Side-chain replacements in a nanobody against a response regulator receiver protein

The target is a response regulator receiver protein from Desulfovibrionaceae.

Target sequence: MRILVVEDSNTSRMYLQEILKDVTGKETHIGCAASGEEALEKFEERRLAGKGYNLIFMDIILPGIDGLQTLEKIRDIEQKNQTPEDLKSKAIITTALDDATKASRAFFQCEAISYITKPITVEKIQAELNKFGLI

Starting nanobody, numbered sequentially rather than by an antibody scheme: QWQLVESGGGLVQAGGSLRLSCTASGFTFDLRVYGWYRQTAGNEREWVAFIMDAERIMYADSVKGRFTISRDNAKNTVYLQMNSLKPEDTAVYYCATRDLLRLRRASWGQGTPVTVSS

Backbone model:
């Protein structure tokens, strides 16, 4: 499994990385990005190397382009490169706020599979990954 | 072979209530998100509410506290209870759904008109 974590808070990003290592096991590759722009760069780099990310945790609020703009651009990359539907990256939105319009865009325009409200916990991550058969 | 069919729209006085229904057929999995959108002439569709499960429900600020979305899995039906209706709630209301296991575009109903008179 290859996971990209996009979160601007260093503490939050490290905590989510720790949870993911614990829940998904030692063979999992976890990449991190502190901005949407960095996330796009890492997504494309790994895709070109044939080691693209399968799962993305995307914070909605990021410096620069926000998490939904970032995910839209990721979907554009996948579409431009004719990524098969079953190989497209799965996206889970993380959010600290009740921005309902952005949540709707995530599901109905950006093809997210779920969202998790902060605070992030082992239980929330484990429940969502189990629900989608990722662990 | 799938369908989303909205019903329950109509004409109602300001302050009144309506209950919209969206019945889905041809869909086989509970891992779906459902939403309601509305559209006025000359404008883009505006999101109203969505339901992922009993604990993950969200509303647009303009309807929060007045509208309630719910889901009856046995009937494969999603409801929108609209209370304290205002003239600005006048729109065509659309039901939408996505399969969360397959990364496919949303499926949309044909809409049900709602008119709230002052």
């Amino acid at each position: 499994m290859r996971i990209l974590v996009v979160e601007d808070s260093n503490t939050s990003r490290m905590y989510l990385q720790e949870i993911l290592k614990d829940v998904t096991g030692k063979e999992t590759h976890i990449g991190c990005a502190a901005s949407g722009e960095e996330a796009l760069e890492k997504f494309e780099e790994r895709r070109l190397a044939g080691k693209g990310y399968n799962l993305i945790f995307m914070d909605i609020i990021l410096p620069g382009i926000d998490g939904l703009q970032t995910l839209e651009k990721i979907r554009d990359i996948e579409q431009k490169n004719q990524t098969p539907e079953d190989l497209k990256s799965k996206a889970i939105i993380t959010t600290a706020l009740d921005d309902a319009t952005k949540a709707s865009r995530a599901f109905f325009q950006c093809e997210a599979i779920s969202y998790i409200t902060k605070p992030i916990t082992v239980e929330k991550i484990q429940a969502e990954l189990n629900k989608f058969g990722l662990i | 072979q799938w369908q989303l069919v909205e019903s329950g729209g109509g004409l109602v006085q300001a302050g009144g209530s309506l209950r919209l229904s969206c019945t889905a057929s041809g869909f086989t999995f509970d891992l779906r998100v459902y939403g309601w959108y509305r559209q006025t002439a000359g404008n883009e569709r505006e999101w109203v509410a969505f339901i992922m499960d009993a604990e993950r429900i969200m509303y647009a600020d303009s309807v929060k506290g007045r509208f309630t979305i719910s889901r009856d899995n046995a009937k494969n039906t999603v409801y929108l209870q609209m209370n304290s209706l205002k003239p600005e709630d006048t729109a065509v209301y659309y039901c939408a759904t996505r399969d969360l296991l397959r990364l496919r575009r949303a499926s949309w109903g044909q809409g049900t008109p709602v008119t709230v008179s002052s």

Every verdict on binding is a prediction drawn from a modelled interface, so neither structures nor outcomes are measured.

Step 1. What does Ala106→Phe, in the nanobody's CDR3, do to the starting design?

Prediction: The variant underperforms in silico and is dropped. Both side chains rest against target Phe108, but with the ring present, binder Ala96 and Arg98 lose their packing there, and binder Tyr37 loses its hydrogen bond to target Ser104. The extra bulk probably crowds its neighbours.

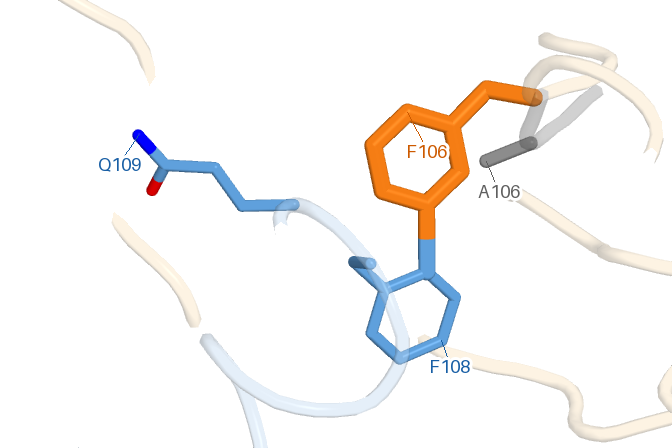
Ala106→Phe beside target Phe108 and Gln109, with the old side chain gray, the new one orange and target residues blue. These views use one predicted model apiece and draw its polar contacts as dashes; the text counts only contacts that most of the models share.

Step 2. How does Arg98→Tyr in CDR3 fare?

Prediction: Predicted binding is weaker, so arginine stays. It hydrogen-bonds to the backbone of target Phe107 and Ala112 and lies against Phe108 and Glu111. Tyrosine cannot be placed reliably, but its single hydroxyl seems a poor substitute for arginine's several hydrogen-bond donors.

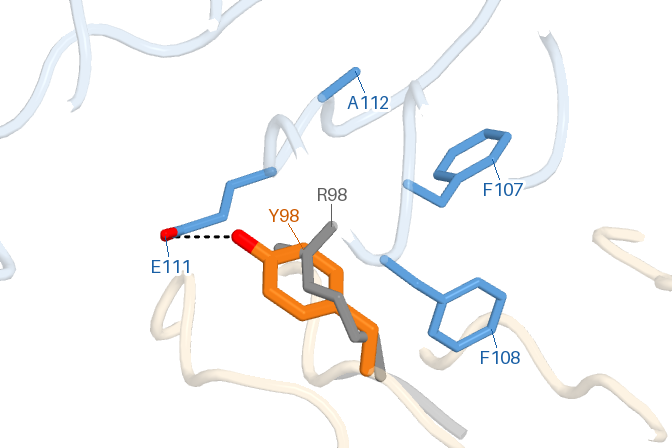
Arg98→Tyr with target Phe107, Phe108, Glu111 and Ala112.

Step 3. What follows from combining Phe50→Arg in CDR2 with Arg98→Trp and Leu103→Val in CDR3?

Prediction: This is a far poorer predicted binder, and none of the three is kept. Binder Phe50 ordinarily covers target Ala103, Ser104, Phe107 and Tyr115, while binder Leu103 meets target Lys88. The new arrangement is uncertain. Putting charge on a largely nonpolar patch and removing Arg98's hydrogen bonds are plausible costs, but they cannot be separated here.

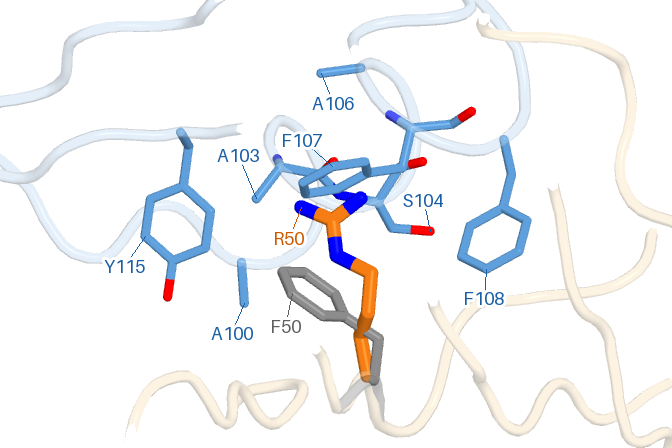
Phe50→Arg, with the variant laid onto the earlier design's pose, near target Ala103, Ser104, Phe107 and Tyr115.

Step 4. What is the effect of Arg104→Tyr in CDR3?

Prediction: Predicted binding is about the same, and the working design keeps arginine. Tyrosine still leans on target Glu85 but gives up a salt bridge and a backbone hydrogen bond to it. Those polar links may add little, as often happens where water competes for them.

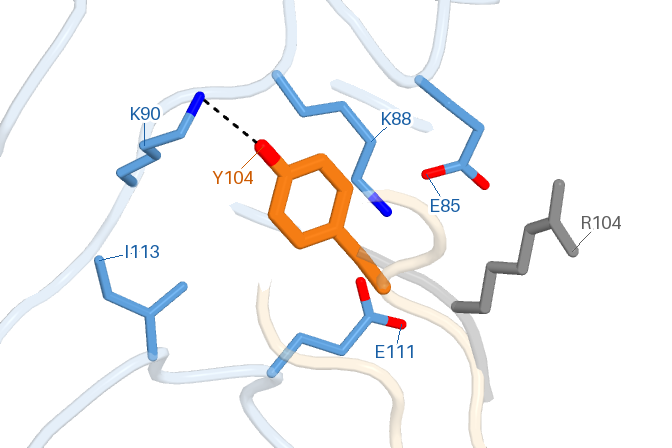
Arg104→Tyr near target Glu85, Lys88 and Lys90.

Step 5. How does the design respond to Leu100→Trp in CDR3?

Prediction: It is expected to be a much weaker binder, so leucine remains. Leucine nestles among target Phe107, Ile113 and Phe132. The model finds no dependable position for tryptophan, whose double ring may be too large for this hydrophobic cluster.

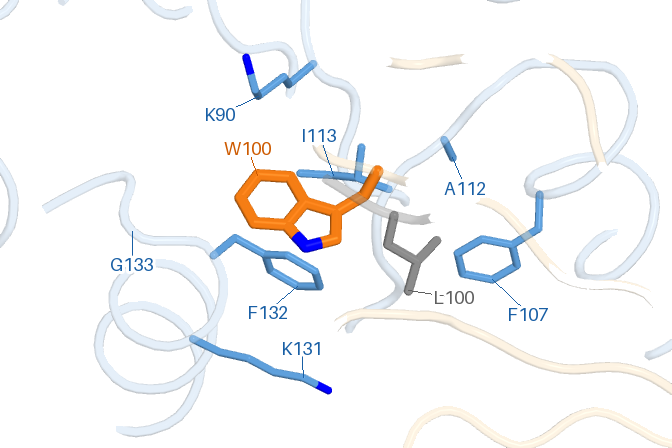
Leu100→Trp among target Phe107, Ile113 and Phe132.

Step 6. What happens with Leu31→Gly in CDR1?

Prediction: The replacement underperforms in silico and is discarded. Leucine lies against target Lys131, whereas glycine makes no lasting contact, and binder Arg104 also loses its packing on target Glu85. Lysine's long hydrocarbon stem plausibly offers a useful surface for an aliphatic partner.

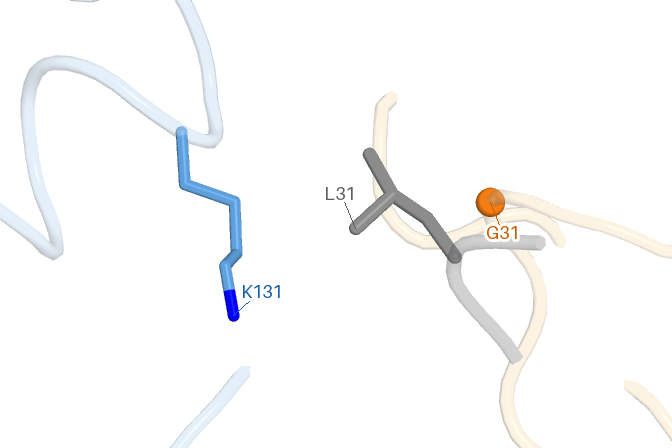
Leu31→Gly beside target Lys131.

Step 7. How does Leu100→Tyr compare with the working design?

Prediction: It is a poorer predicted binder, and leucine again stays. Whether tyrosine retains leucine's contacts with target Phe107, Ile113 and Phe132 is unresolved. Taken with the tryptophan result, this suggests a site suited to a compact aliphatic group.

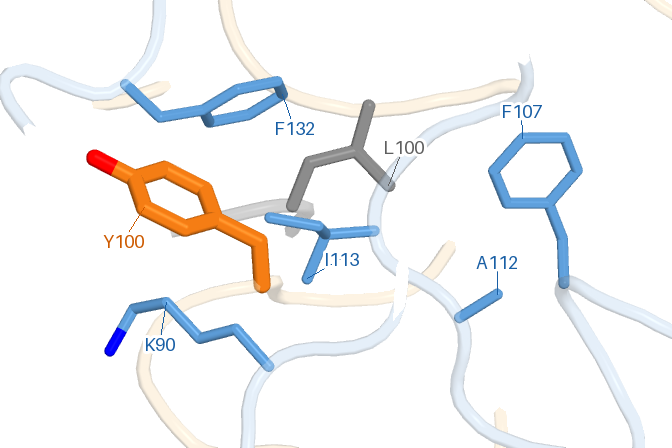
Leu100→Tyr among target Phe107, Ile113 and Phe132.

Step 8. What does Arg105→Pro in CDR3 do?

Prediction: It outperforms the working design in silico and is carried forward. Arginine has no stable target contact, and proline only grazes target Glu111. In the binder's framework, Trp47 gains a hydrogen bond to target Ser104. Proline restricts backbone motion, so the benefit may come from shaping the loop.

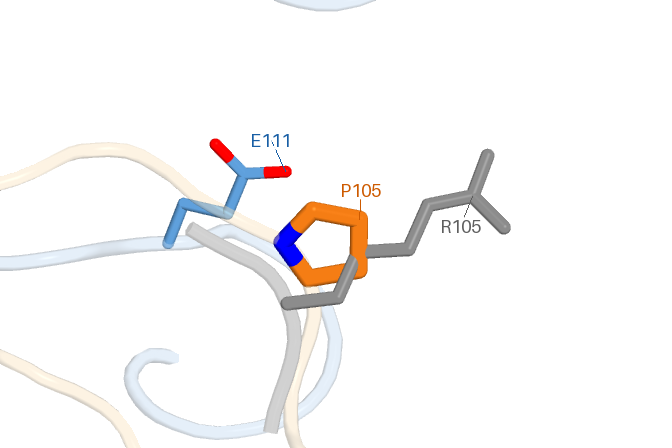
Arg105→Pro beside target Glu111.

Step 9. With Pro105 in place, how does the neighbouring Ala106→Gly fare?

Prediction: Predicted binding is much weaker, and alanine is retained. Only a light touch on target Phe108 disappears, too little to explain so large a change. Glycine may loosen the loop. Since phenylalanine also underperforms here, alanine seems to offer restraint without bulk.

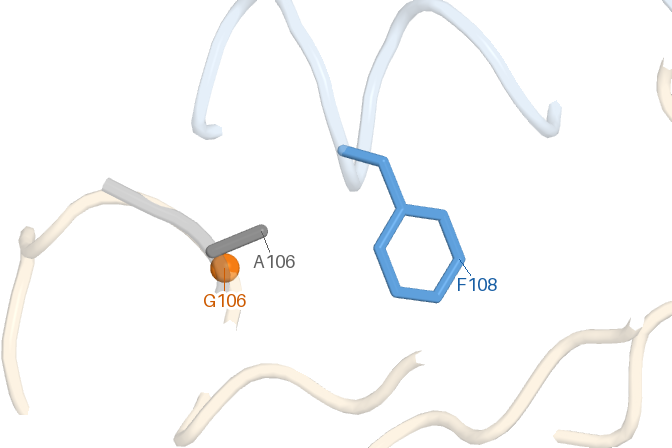
Ala106→Gly beside target Phe108.

Step 10. What comes of Thr97→Phe in CDR3?

Prediction: The variant is a better predicted binder and becomes the working design. Either residue merely brushes target Phe108. However, binder Phe50 and Ala106 now settle against that ring, while binder Met58 loses contact with target Ala103. The gain is probably indirect, through adjusted packing around target Phe108.

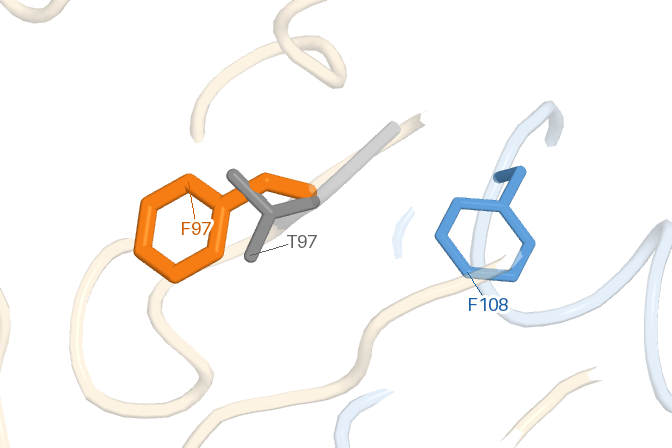
Thr97→Phe near target Phe108.

Step 11. How do Arg98→Asp, Arg102→His and Leu103→Gln, all in CDR3, perform together?

Prediction: They underperform by a wide margin in silico and are set aside. In the working design, Arg98 bonds to the target backbone, Arg102 meets target Glu85, and Leu103 lies along target Lys88 and Lys90. None of the new residues has a trustworthy placement. Aspartate cannot donate arginine's hydrogen bonds and might repel target Glu111, though its share of the loss is unknown.

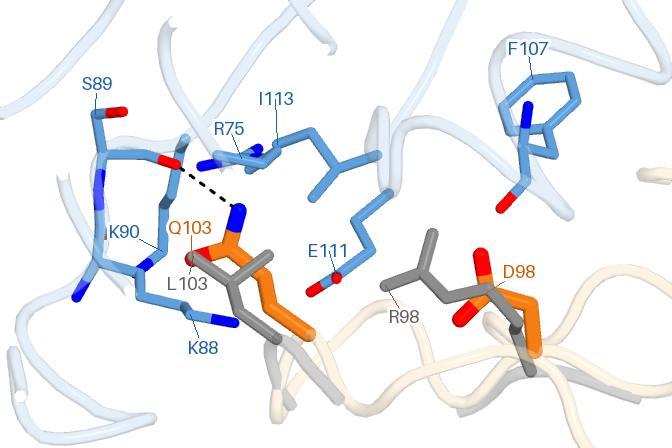
Leu103→Gln and Arg98→Asp with target Lys88, Lys90, Phe107 and Glu111.

Step 12. What is the outcome of Phe50→Asn in CDR2?

Prediction: A weaker binder is expected, so phenylalanine stays. Its ring spans target Ala103, Ser104, Phe107, Phe108 and Tyr115, whereas asparagine only skims Ser104 and the two phenylalanines. This face of the target helix apparently favors broad nonpolar cover.

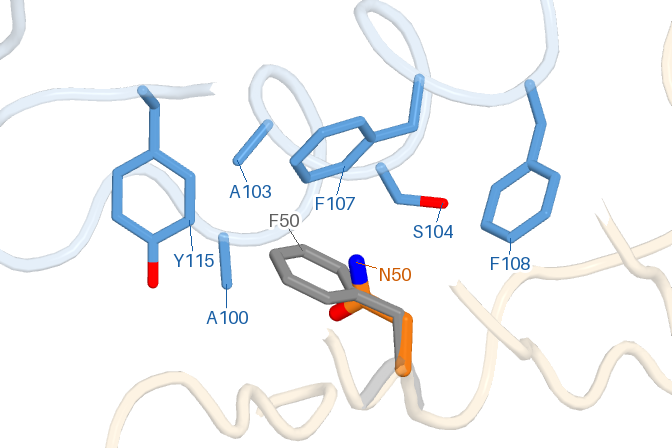
Phe50→Asn facing target Ala103, Ser104, Phe107, Phe108 and Tyr115.

Step 13. What does Leu103→Val do on its own?

Prediction: Predicted binding is stronger, and valine joins the working design. It keeps the packing against target Lys88 and Lys90 and adds Arg75, although the backbone hydrogen bond to Lys88 lapses. Binder Pro105 also closes onto target Glu111. The shorter, branched side chain may seat the loop more snugly, which suggests that the loss in step 3 stems from the accompanying replacements.

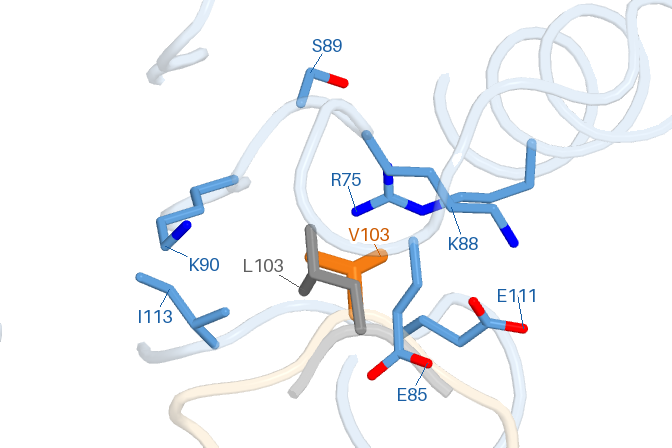
Leu103→Val near target Arg75, Lys88, Lys90 and Glu111.

Step 14. How does Met52→Ile in CDR2 fare?

Prediction: It performs about equally in silico and is not adopted. Methionine reaches target Phe107, Ser114 and Phe132, while isoleucine holds only Phe107. Binder Phe50 also parts from target Tyr115, and binder Arg56 loses its hydrogen bond to target Ser114. These contacts appear dispensable.

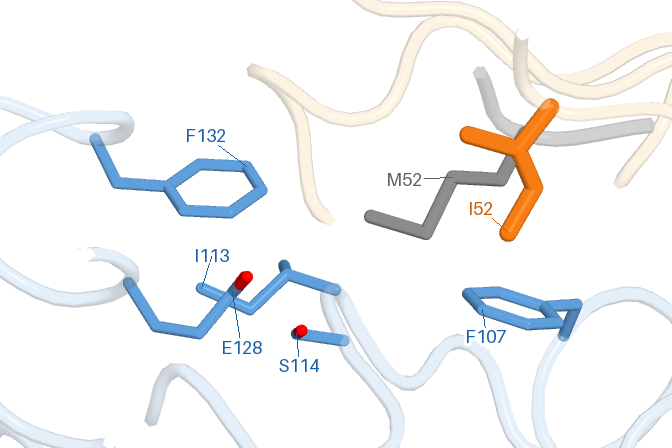
Met52→Ile with target Phe107, Ser114 and Phe132.

Step 15. What results from the charge reversal Arg56→Glu in CDR2?

Prediction: Predicted binding is essentially unchanged, and arginine remains. It hydrogen-bonds to target Ser114 and the Tyr115 backbone and forms a salt bridge with Glu128, while glutamate has no persistent partner. Among other shifts, binder Asp53 loses its salt bridge to target Lys131, and binder Val103 gains a backbone hydrogen bond to target Lys88. Removing a positive charge near Lys131 may help offset the losses.

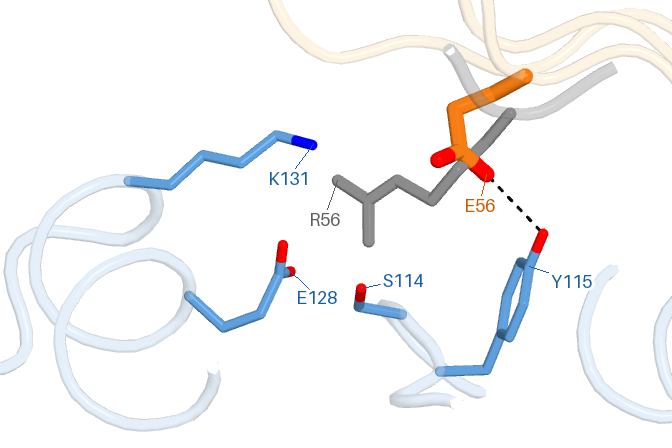
Arg56→Glu near target Ser114, Tyr115, Glu128 and Lys131.

Step 16. What happens when Phe29→Ser in CDR1 accompanies Met52→Ile and Met58→Phe in CDR2?

Prediction: The combination is expected to be a stronger binder, and all three are carried forward. Position 29 has no steady target contact before or after. Ile52 again holds only target Phe107, and Phe58 takes over methionine's contacts with target Ala100 and Tyr115. Binder Tyr37, Trp47 and Val103 gain hydrogen bonds to target Ser104, Thr101 and Lys88, respectively. The Phe50 and Arg56 losses of step 14 recur, and binder Asp53 loses its salt bridge. The nanobody may sit a little differently, but no single replacement can be credited.

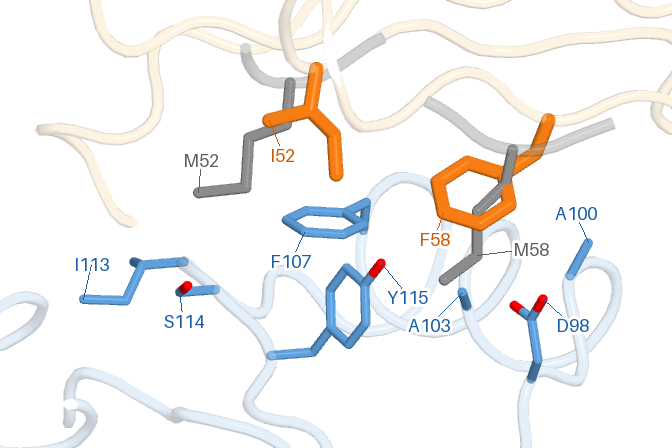
Met52→Ile and Met58→Phe with target Ala100, Phe107, Ser114 and Tyr115.

Step 17. How do Leu31→Trp in CDR1 and Ile52→Met and Arg56→Trp in CDR2 fare together?

Prediction: The result is a poorer predicted binder, leaving the working design as it is. Trp31 keeps leucine's contact with target Lys131 but not the one with Phe132. Met52, like isoleucine, meets target Phe107. Trp56 removes the charge near target Lys131 and lies against target Tyr115 and Thr117, while binder Trp47 loses its hydrogen bond to target Thr101. The added packing seems not to repay the losses, though the cause is not isolated.

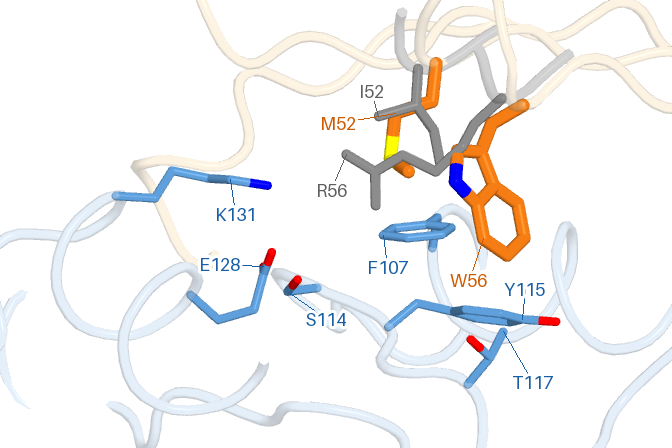
Arg56→Trp and Ile52→Met near target Phe107, Tyr115, Thr117 and Lys131.

Step 18. What is the effect of Phe58→Ser in CDR2?

Prediction: The two designs are roughly level in silico, and phenylalanine stays. Serine scarcely reaches target Ala100 and Tyr115, where the ring rests, and binder Tyr37 and Trp47 lose their hydrogen bonds to the target. Neither the ring nor those bonds therefore seems essential to the gain in step 16.

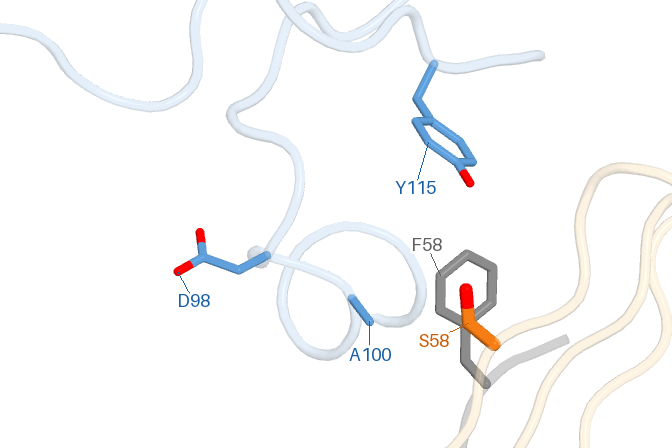
Phe58→Ser near target Asp98, Ala100 and Tyr115.

The best design overall comes from step 16 and carries Phe29→Ser, Met52→Ile, Met58→Phe, Thr97→Phe, Leu103→Val and Arg105→Pro. It is a far better predicted binder than the start, and its interface is modelled with confidence.

Final sequence: QWQLVESGGGLVQAGGSLRLSCTASGFTSDLRVYGWYRQTAGNEREWVAFIIDAERIFYADSVKGRFTISRDNAKNTVYLQMNSLKPEDTAVYYCAFRDLLRVRPASWGQGTPVTVSS

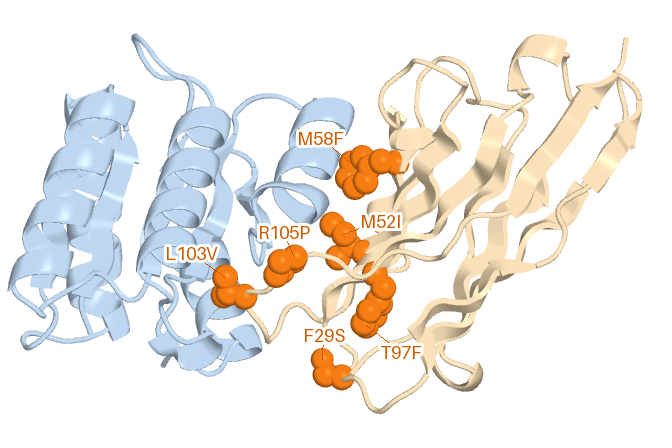
The whole final complex, with the target pale blue, the binder pale orange and side chains that differ from the start as orange spheres.

The predictions favor a binder that surrounds target Phe107 and Phe108 with closely fitting, mostly nonpolar side chains. On the nanobody, that means an aromatic ring at 50, leucine at 100, alanine at 106 and arginine at 98 to reach the target backbone, with Val33, Tyr37 and Trp47 lining the same helix. Leucine at 31 and valine at 103 suit the target's lysines, while Phe97 and Pro105 appear to help by shaping CDR3. Binder positions 52, 56, 58 and 104 tolerate the single replacements tried, even when salt bridges are lost. The predictions disfavor aromatic rings at 98, 100 and 106, a small polar residue at 50, and glycine at 31 or 106.